Mutating a minibinder against a DUF4890 domain-containing protein

Target sequence: MKKGALLFGLMLAATTIFAQDKPKSMKVRRDSVFTVMKLSDENRQKMHDAISESSKAQKAIKDDATLTDEQKKEKVTVIRKEMSAKEKVIMTPEQAQIWKDFNISIRKPKQ

Starting binder sequence: SEEVERLIREIVQLLELLMNAIIIGDIDLAEDLIERIMIRIERLKREATDPEQRRQLRQLRKILKDIAREMIEEYGWENPTIRRVLRS

The two are predicted to dock like this:
Amino acid sequence: MKKGALLFGLMLAATTIFAQDKPKSMKVRRDSVFTVMKLSDENRQKMHDAISESSKAQKAIKDDATLTDEQKKEKVTVIRKEMSAKEKVIMTPEQAQIWKDFNISIRKPKQ
Amino acid sequence: SEEVERLIREIVQLLELLMNAIIIGDIDLAEDLIERIMIRIERLKREATDPEQRRQLRQLRKILKDIAREMIEEYGWENPTIRRVLRS
């Protein structure tokens, strides 16, 4: 399956990292994906905020030593459902498909 | 050597995956990738012998530290793993 490796230009990305002394910020890289999705400026900001909020909430639960593993799993599931609901409000079905394809692509085959 | 070249390629691949994991906000994946990178960096420290390999090692460590600092800024990640990256 070469499509996944091709889409993400793994070999090209490798040479790009060494050609740059430091990578572009993650917000800049995320905005590039949002540009492909044709998100409005307002909806880009909503996505940045939603991702940051969801990630911080999940991290806080993961780090909470008073919670059992089962409690952490349950609380993270709620946060993920809330994030999914926000995505459906922010994105059209067509935009959501592009975002989903990007999410899948980062789990490329071993190689 | 082949081993050093392989380690460098693997670290680069993992760094790209790490950046993408952060882009989508998958913190669990990001933490797993950091651990995988750190293991390989420690091995590369022991096996890199010539000046060019050592330069590449310094570049990879700098990139990881820059990413780790951004993780703190974006997500408030103050934990032992991130501190270990920044001190390494």
């Amino acid at each position: 399956m070469k499509k996944g490796a091709l889409l993400f230009g793994l070999m090209l990305a490798a040479t790009t990292i060494f050609a740059q002394d430091k990578p572009k910020s993650m917000k800049v890289r995320r905005d590039s994906v949002f540009t492909v999705m044709k998100l409005s400026d307002e909806n880009r900001q909503k996505m940045h905020d939603a991702i940051s909020e969801s990630s911080k909430a999940q991290k806080a639960i993961k780090d909470d030593a008073t919670l059992t593993d089962e409690q952490k799993k349950e609380k993270v599931t709620v946060i993920r459902k809330e994030m999914s609901a926000k995505e459906k409000v922010i994105m059209t079905p067509e935009q959501a498909q592009i975002w989903k394809d990007f999410n899948i692509s980062i789990r490329k085959p071993k190689q | 050597s082949e081993e050093v070249e392989r380690l460098i390629r693997e670290i680069v691949q993992l760094l790209e995956l790490l950046m993408n994991a952060i882009i989508i906000g998958d913190i669990d994946l990001a933490e797993d990738l950091i651990e995988r990178i750190m293991i390989r960096i420690e091995r590369l420290k022991r096996e890199a012998t010539d000046p060019e390999q050592r330069r590449q090692l310094r570049q990879l460590r700098k990139i990881l530290k820059d990413i780790a600092r951004e993780m703190i800024e974006e997500y408030g990640w103050e934990n032992p793993t991130i501190r270990r990256v920044l001190r390494s």

The binder's first helix lies against target Ile17, Phe18, Met26, Arg29 and Arg30 and reaches target Trp99, Phe102 and Ile106. The following loop and the start of its second helix meet target Ser55, Lys59 and Lys62, while its third helix passes target Pro23 and Ser25. All structures and binding effects here are computed, not measured, and may be mistaken. Each candidate mutates the running best, initially the starting binder, and is compared with it.

Q: Binder Ile27 rests on target Ser55 and Lys59, and binder Ile63 on target Ile17 and Pro23. What does I27T+I63V do?

A: It is expected to reduce affinity sharply, and no reliable bound arrangement emerges. Both side chains shrink and one becomes polar, so lost hydrophobic contact is a plausible cause, though either mutation could be responsible.

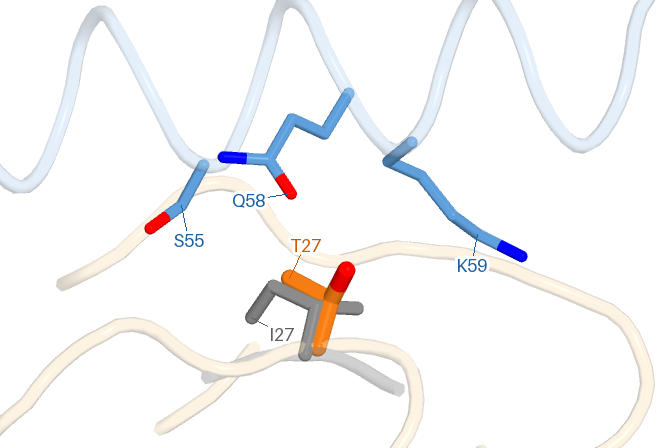
I27T laid onto the earlier pose near target Ser55, Gln58 and Lys59, with the old side chain gray, the new one orange and target residues blue. Each close-up shows one of several predicted models, with close polar atoms joined by dashes; some don't hold up in repeat predictions, and the text doesn't count them.

Q: Binder Leu29 grazes target Ile106 and Arg107. How does L29F fare?

A: Predicted affinity is essentially unchanged, so Leu29 stays. The ring sits more fully against both target residues, but binder Met19 loses target Ile17. Extra contact in one place need not bring a net gain.

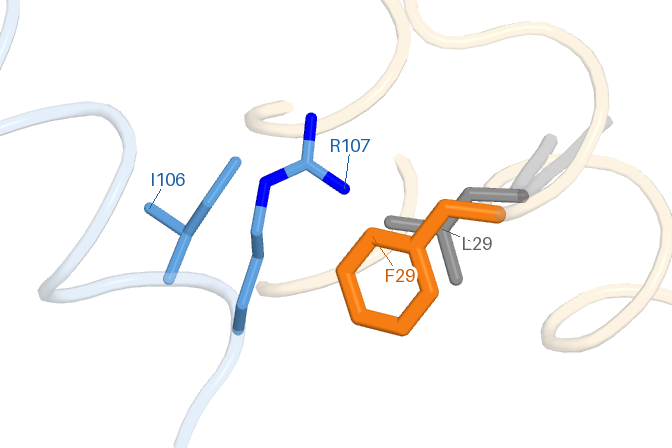
L29F beside target Ile106 and Arg107.

Q: Binder Ile22 leans on target Met26, and its backbone hydrogen-bonds to target Arg30. What follows from I22G?

A: This candidate comes out ahead in the prediction and becomes the running best. Gly22 keeps the backbone bond, and binder Met71 now contacts target Met26. Removing the branched side chain may let Met26 settle against the binder's third helix.

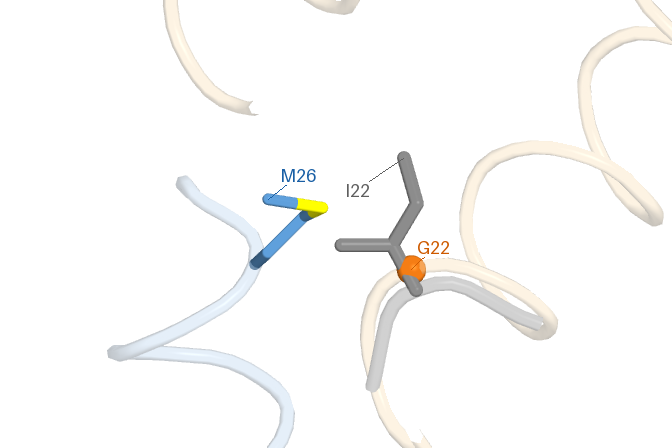
I22G beside target Met26.

Q: Binder Ile24 nestles against target Trp99, Phe102, Asn103 and Ile106, while binder Glu78 brushes target Lys59. What about I24S+E78R?

A: The pair falls far behind in the prediction, with no dependable placement on the target. Serine probably cannot cover the largely hydrophobic patch that isoleucine does, and arginine may be repelled by target Lys59. Neither effect is tested alone.

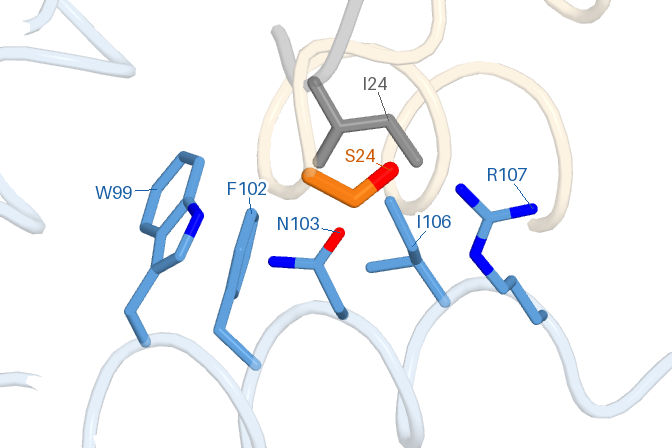
I24S laid onto the earlier pose near target Trp99, Phe102, Asn103, Ile106 and Arg107.

Q: Binder Glu52 has no lasting target contact. Binder Glu74 forms a salt bridge with target Arg30 and a backbone hydrogen bond to target Ser52. How does E52Y+E74H compare?

A: It is expected to reduce affinity and is dropped. Tyr52 finds no partner, and His74 keeps only the backbone bond. A mostly neutral histidine is likely a poor substitute for a carboxylate beside target Arg30.

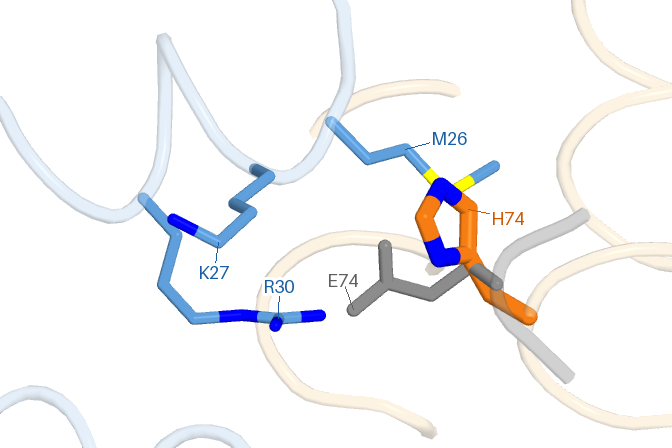
E74H near target Met26, Lys27 and Arg30.

Q: Binder Gly25 lightly touches target Ile51 and Ser55, and binder Gly76 makes no consistent contact. What happens with G25S+G76W?

A: The prediction puts it behind. Ser25 adds nothing, Trp76 only skims target Lys59, and binder Ile27 loses that lysine. Both glycines lie in loops, which may need backbone shapes that other residues adopt less easily.

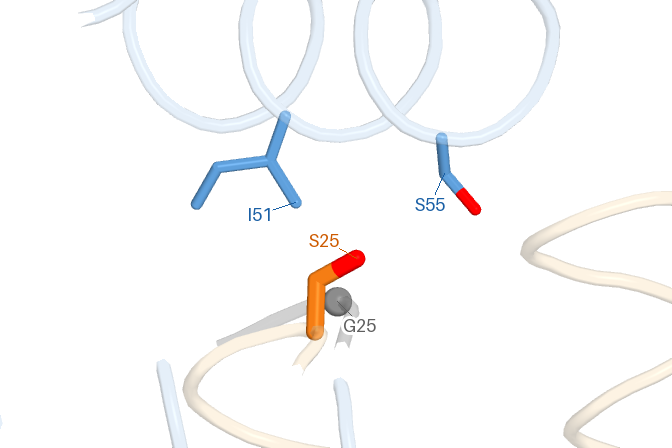
G25S beside target Ile51 and Ser55.

Q: Binder Val12 just reaches target Ala14, and binder Leu15 has no regular partner. What is the effect of V12R+L15W?

A: The pair is expected to enhance affinity, and both mutations join I22G in the running best. Trp15 lies against target Pro23 and Arg29, while Arg12 makes no stable contact. Binder Glu16 gains a salt bridge to target Arg29, although binder Glu74 loses its bridge to target Arg30. The broad indole suits a proline ring and an arginine side chain, making it the likelier contributor, but it is not isolated.

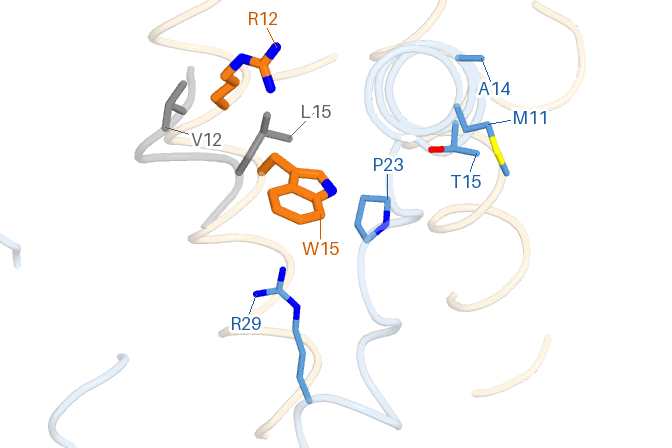
V12R and L15W near target Met11, Ala14, Thr15, Pro23 and Arg29.

Q: Binder Glu16 now pairs with target Arg29, and binder Gly76 grazes target Lys56 and Lys59. Where does E16D+G76S land?

A: It lands far behind in the prediction. The binder shifts, Asp16 meets target Phe18 and Lys22 instead, and binder Trp15 loses target Pro23 and Arg29. Ser76 merely brushes target Lys56. The shorter acid may favor a different register, or the loop may again miss its glycine.

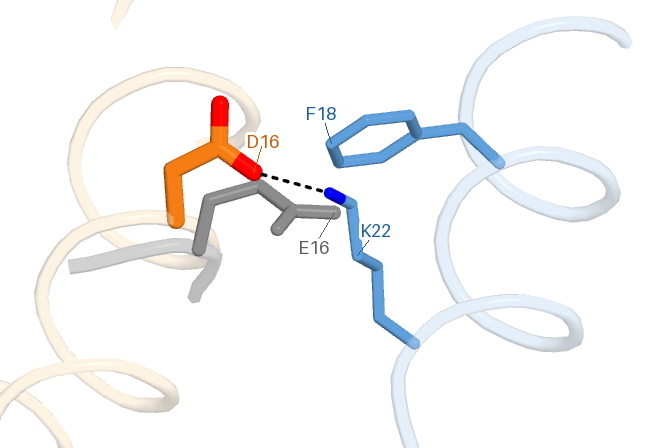
E16D near target Phe18 and Lys22, with the old binder laid onto the new pose.

Q: Binder Ile27 now only skims target Ser55, Gln58 and Lys59, and binder Asp28 forms a salt bridge with target Lys62. What does I27L+D28F do?

A: Affinity is predicted to rise, and the running best takes both mutations. In a shifted pose, Leu27 rests on target Ser55 and Gln58, and Phe28 fits against target Gln58, Ile61, Lys62 and Val76. The backbones of binder Gly25, Leu27 and Phe28 all hydrogen-bond to target Gln58. Covering this partly hydrophobic surface and anchoring the backbone plausibly outweigh the lost salt bridges, which include that of binder Glu16.

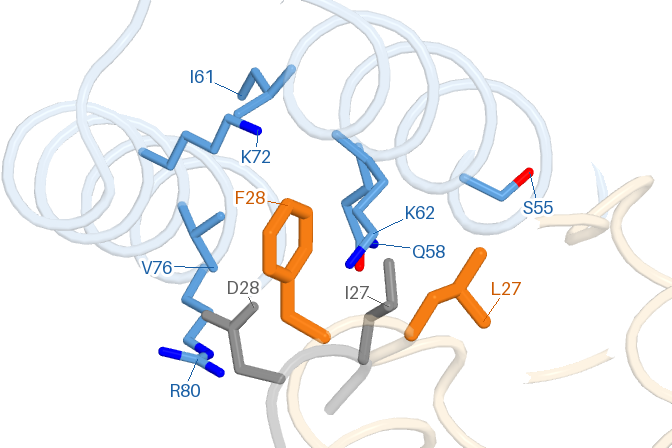
I27L and D28F near target Ser55, Gln58, Ile61, Lys62, Lys72, Val76 and Arg80.

Q: Binder Asn20 touches target Phe102. Binder Glu70 lies along target Ser25 and Met26 and hydrogen-bonds to the latter's backbone. How does N20D+E70D fare?

A: A large loss of affinity is expected. Yet both aspartates keep the old contacts, and Asp20 adds target Ile106. Elsewhere, binder Trp15 loses target Arg29 and binder Ile23 loses target Trp99. Placing a charge against hydrophobic side chains may be costly, but the local contacts do not explain so large a drop.

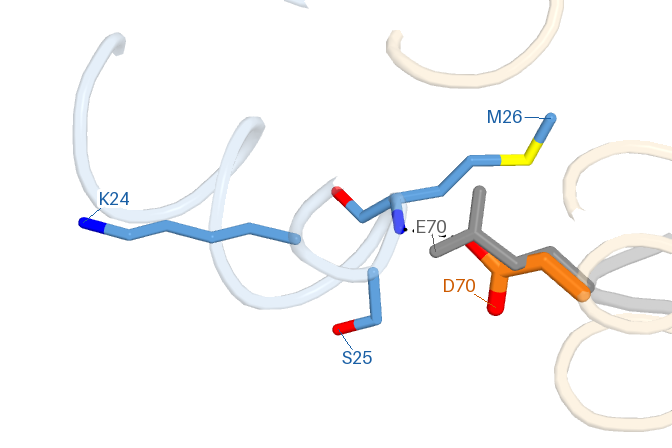
E70D beside target Lys24, Ser25 and Met26.

Q: Binder Lys62 has no persistent target contact. Binder Tyr75 hydrogen-bonds to target Arg30 and rests on target Ser55. What comes of K62R+Y75F?

A: This one comes out behind in the prediction. Arg62 hardly reaches target Asp21, and Phe75 keeps target Ser55 but loses the bond to Arg30. The missing hydroxyl is the most direct explanation, though the mutations are not separated.

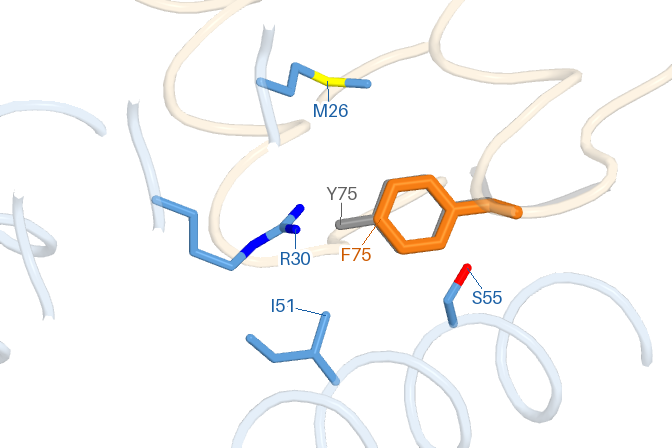
Y75F near target Met26, Arg30, Ile51 and Ser55.

Q: Binder Gln13 makes no lasting contact, and binder Asn20 sits against target Phe102. What about Q13R+N20D?

A: It is expected to reduce affinity. Arg13 hydrogen-bonds to the backbone of target Lys110, and Asp20 again meets target Phe102 and Ile106. The pose moves, and binder Trp15 loses target Ile17. Both candidates carrying Asp20 trail, which suggests that this patch prefers a neutral neighbor, although each has a second mutation.

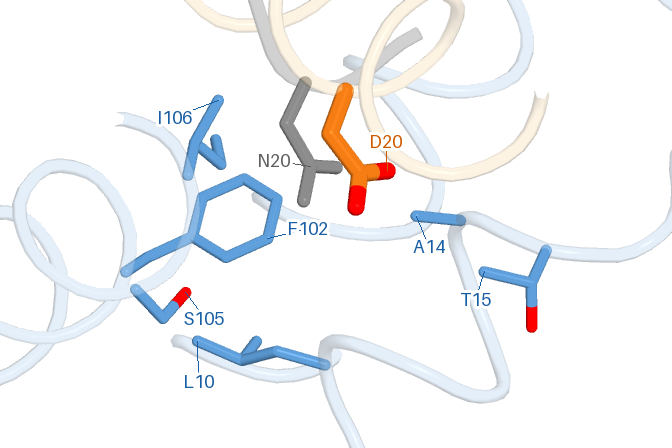
N20D near target Leu10, Ala14, Thr15, Phe102, Ser105 and Ile106.

Q: Binder Gly22 bonds through its backbone to target Arg30, and binder Glu70 contacts target Ser25 and Met26, bonding to the latter's backbone. How does G22I+E70M compare?

A: Predicted affinity falls. Both new side chains press on target Met26, both hydrogen bonds disappear, and the binder shifts. This fits the earlier advantage of glycine at 22, but methionine's inability to replace the glutamate's hydrogen bond may also matter.

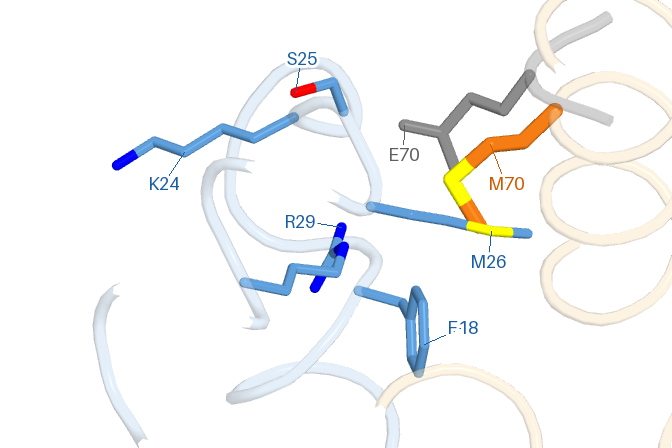
E70M near target Phe18, Lys24, Ser25, Met26 and Arg29.

Q: Binder Ala21 has no regular target partner, while binder Phe28 contacts target Gln58, Ile61, Lys62 and Val76. What follows from A21Q+F28A?

A: The candidate comes out far behind in the prediction. Gln21 finds no partner, Ala28 only grazes target Gln58 and Lys62, and the pose changes. A methyl group cannot fill the ring's space, which probably accounts for much of the loss, though Gln21 could also disturb the binder's fold.

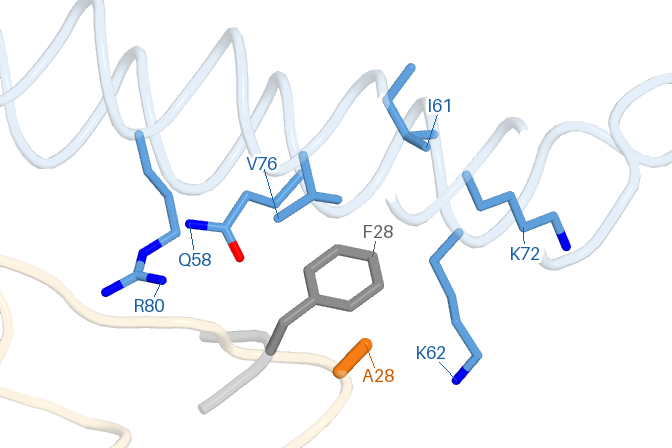
F28A near target Gln58, Ile61, Lys62, Lys72, Val76 and Arg80.

Q: Binder Leu27 rests on target Ser55 and Gln58, and binder Leu33 brushes target Pro109. What is the effect of L27R+L33A?

A: It is expected to reduce affinity greatly. Arg27 keeps the backbone bond to target Gln58 but brings a positive charge close to target Lys59. Ala33 touches nothing consistently, and as the binder moves, its Trp77 loses target Gln58 and Lys62. Repulsion is a likely factor, perhaps alongside looser packing within the binder.

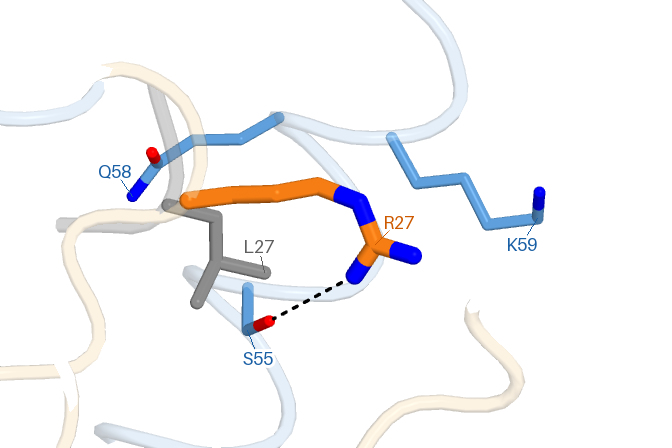
L27R beside target Ser55, Gln58 and Lys59.

Q: Binder Asp26 forms a salt bridge with target Arg80. What happens with D26Q?

A: The prediction places it far behind. Gln26 holds no target residue, the pose shifts, and distant contacts go too, including binder Trp15 with target Arg29. This lone mutation shows that the position matters, probably because the short, charged side chain anchors the loop to target Arg80.

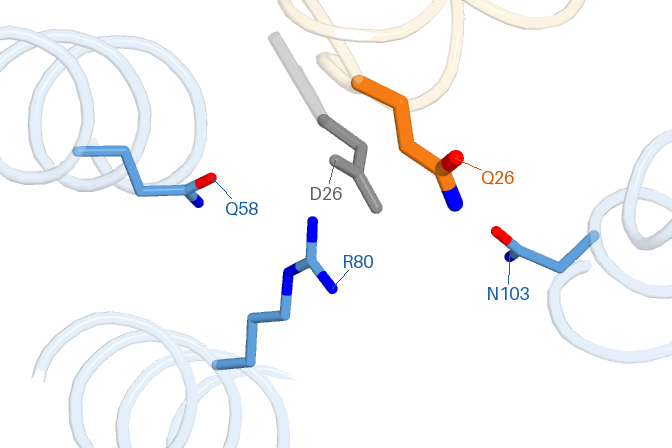
D26Q near target Gln58, Arg80 and Asn103.

Q: The backbone of binder Gly25 hydrogen-bonds to target Gln58, and binder Arg36 bonds to the backbone of target Lys110. How does G25H+R36T fare?

A: It is expected to reduce affinity. His25 keeps the Gln58 bond, touches target Ile51 and Ser54, and adds hydrogen bonds to target Ser55 and the Ile51 backbone. However, Thr36 loses its partner, and in the shifted pose binder Trp15 leaves target Ile17 and Arg29. The local gains may not repay those losses or the cost of replacing a loop glycine.

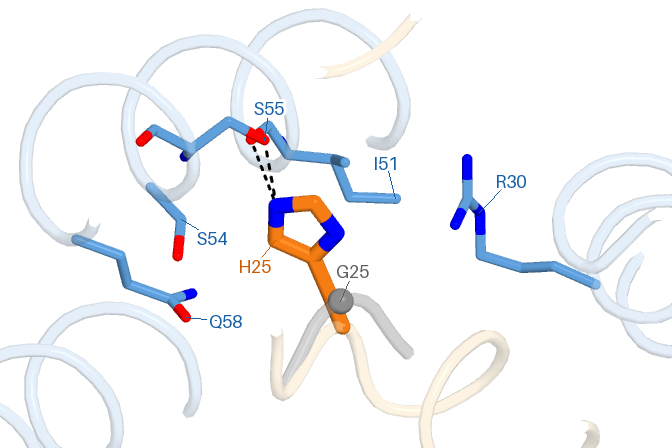
G25H near target Arg30, Ile51, Ser54, Ser55 and Gln58.

The overall best carries V12R+L15W+I22G+I27L+D28F. It comes out far ahead of the starting binder in the prediction, with a confidently modelled interface.

Final binder sequence: SEEVERLIREIRQLWELLMNAGIIGDLFLAEDLIERIMIRIERLKREATDPEQRRQLRQLRKILKDIAREMIEEYGWENPTIRRVLRS

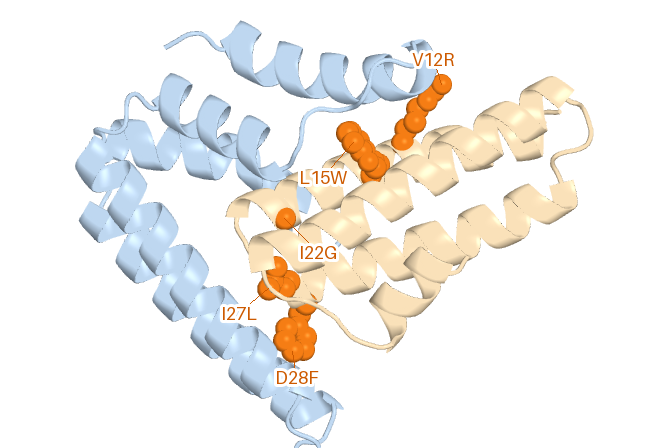
The whole final complex, with the target pale blue, the binder pale orange and side chains that differ from the start as orange spheres.

For this target, the predictions favor hydrophobic anchors on three surfaces: binder Trp15 against target Ile17, Pro23 and Arg29; binder Ile23 and Ile24 around target Trp99; and binder Leu27 and Phe28 around target Gln58, with the ring reaching Ile61 and Val76. They also favor specific polar partners: binder Asp26 for target Arg80, binder Glu74 and Tyr75 for target Arg30, and binder Glu70 for the backbone of target Met26.

The predictions favor glycine at binder position 22 and, less certainly, at 25 and 76. They argue against shrinking the hydrophobic anchors, removing the charge at 26, or placing an acid at 20 or a positive charge at 27. Only the preferences at 22 and 26 rest on single mutations, and the others are inferred from paired mutations and modelled contacts.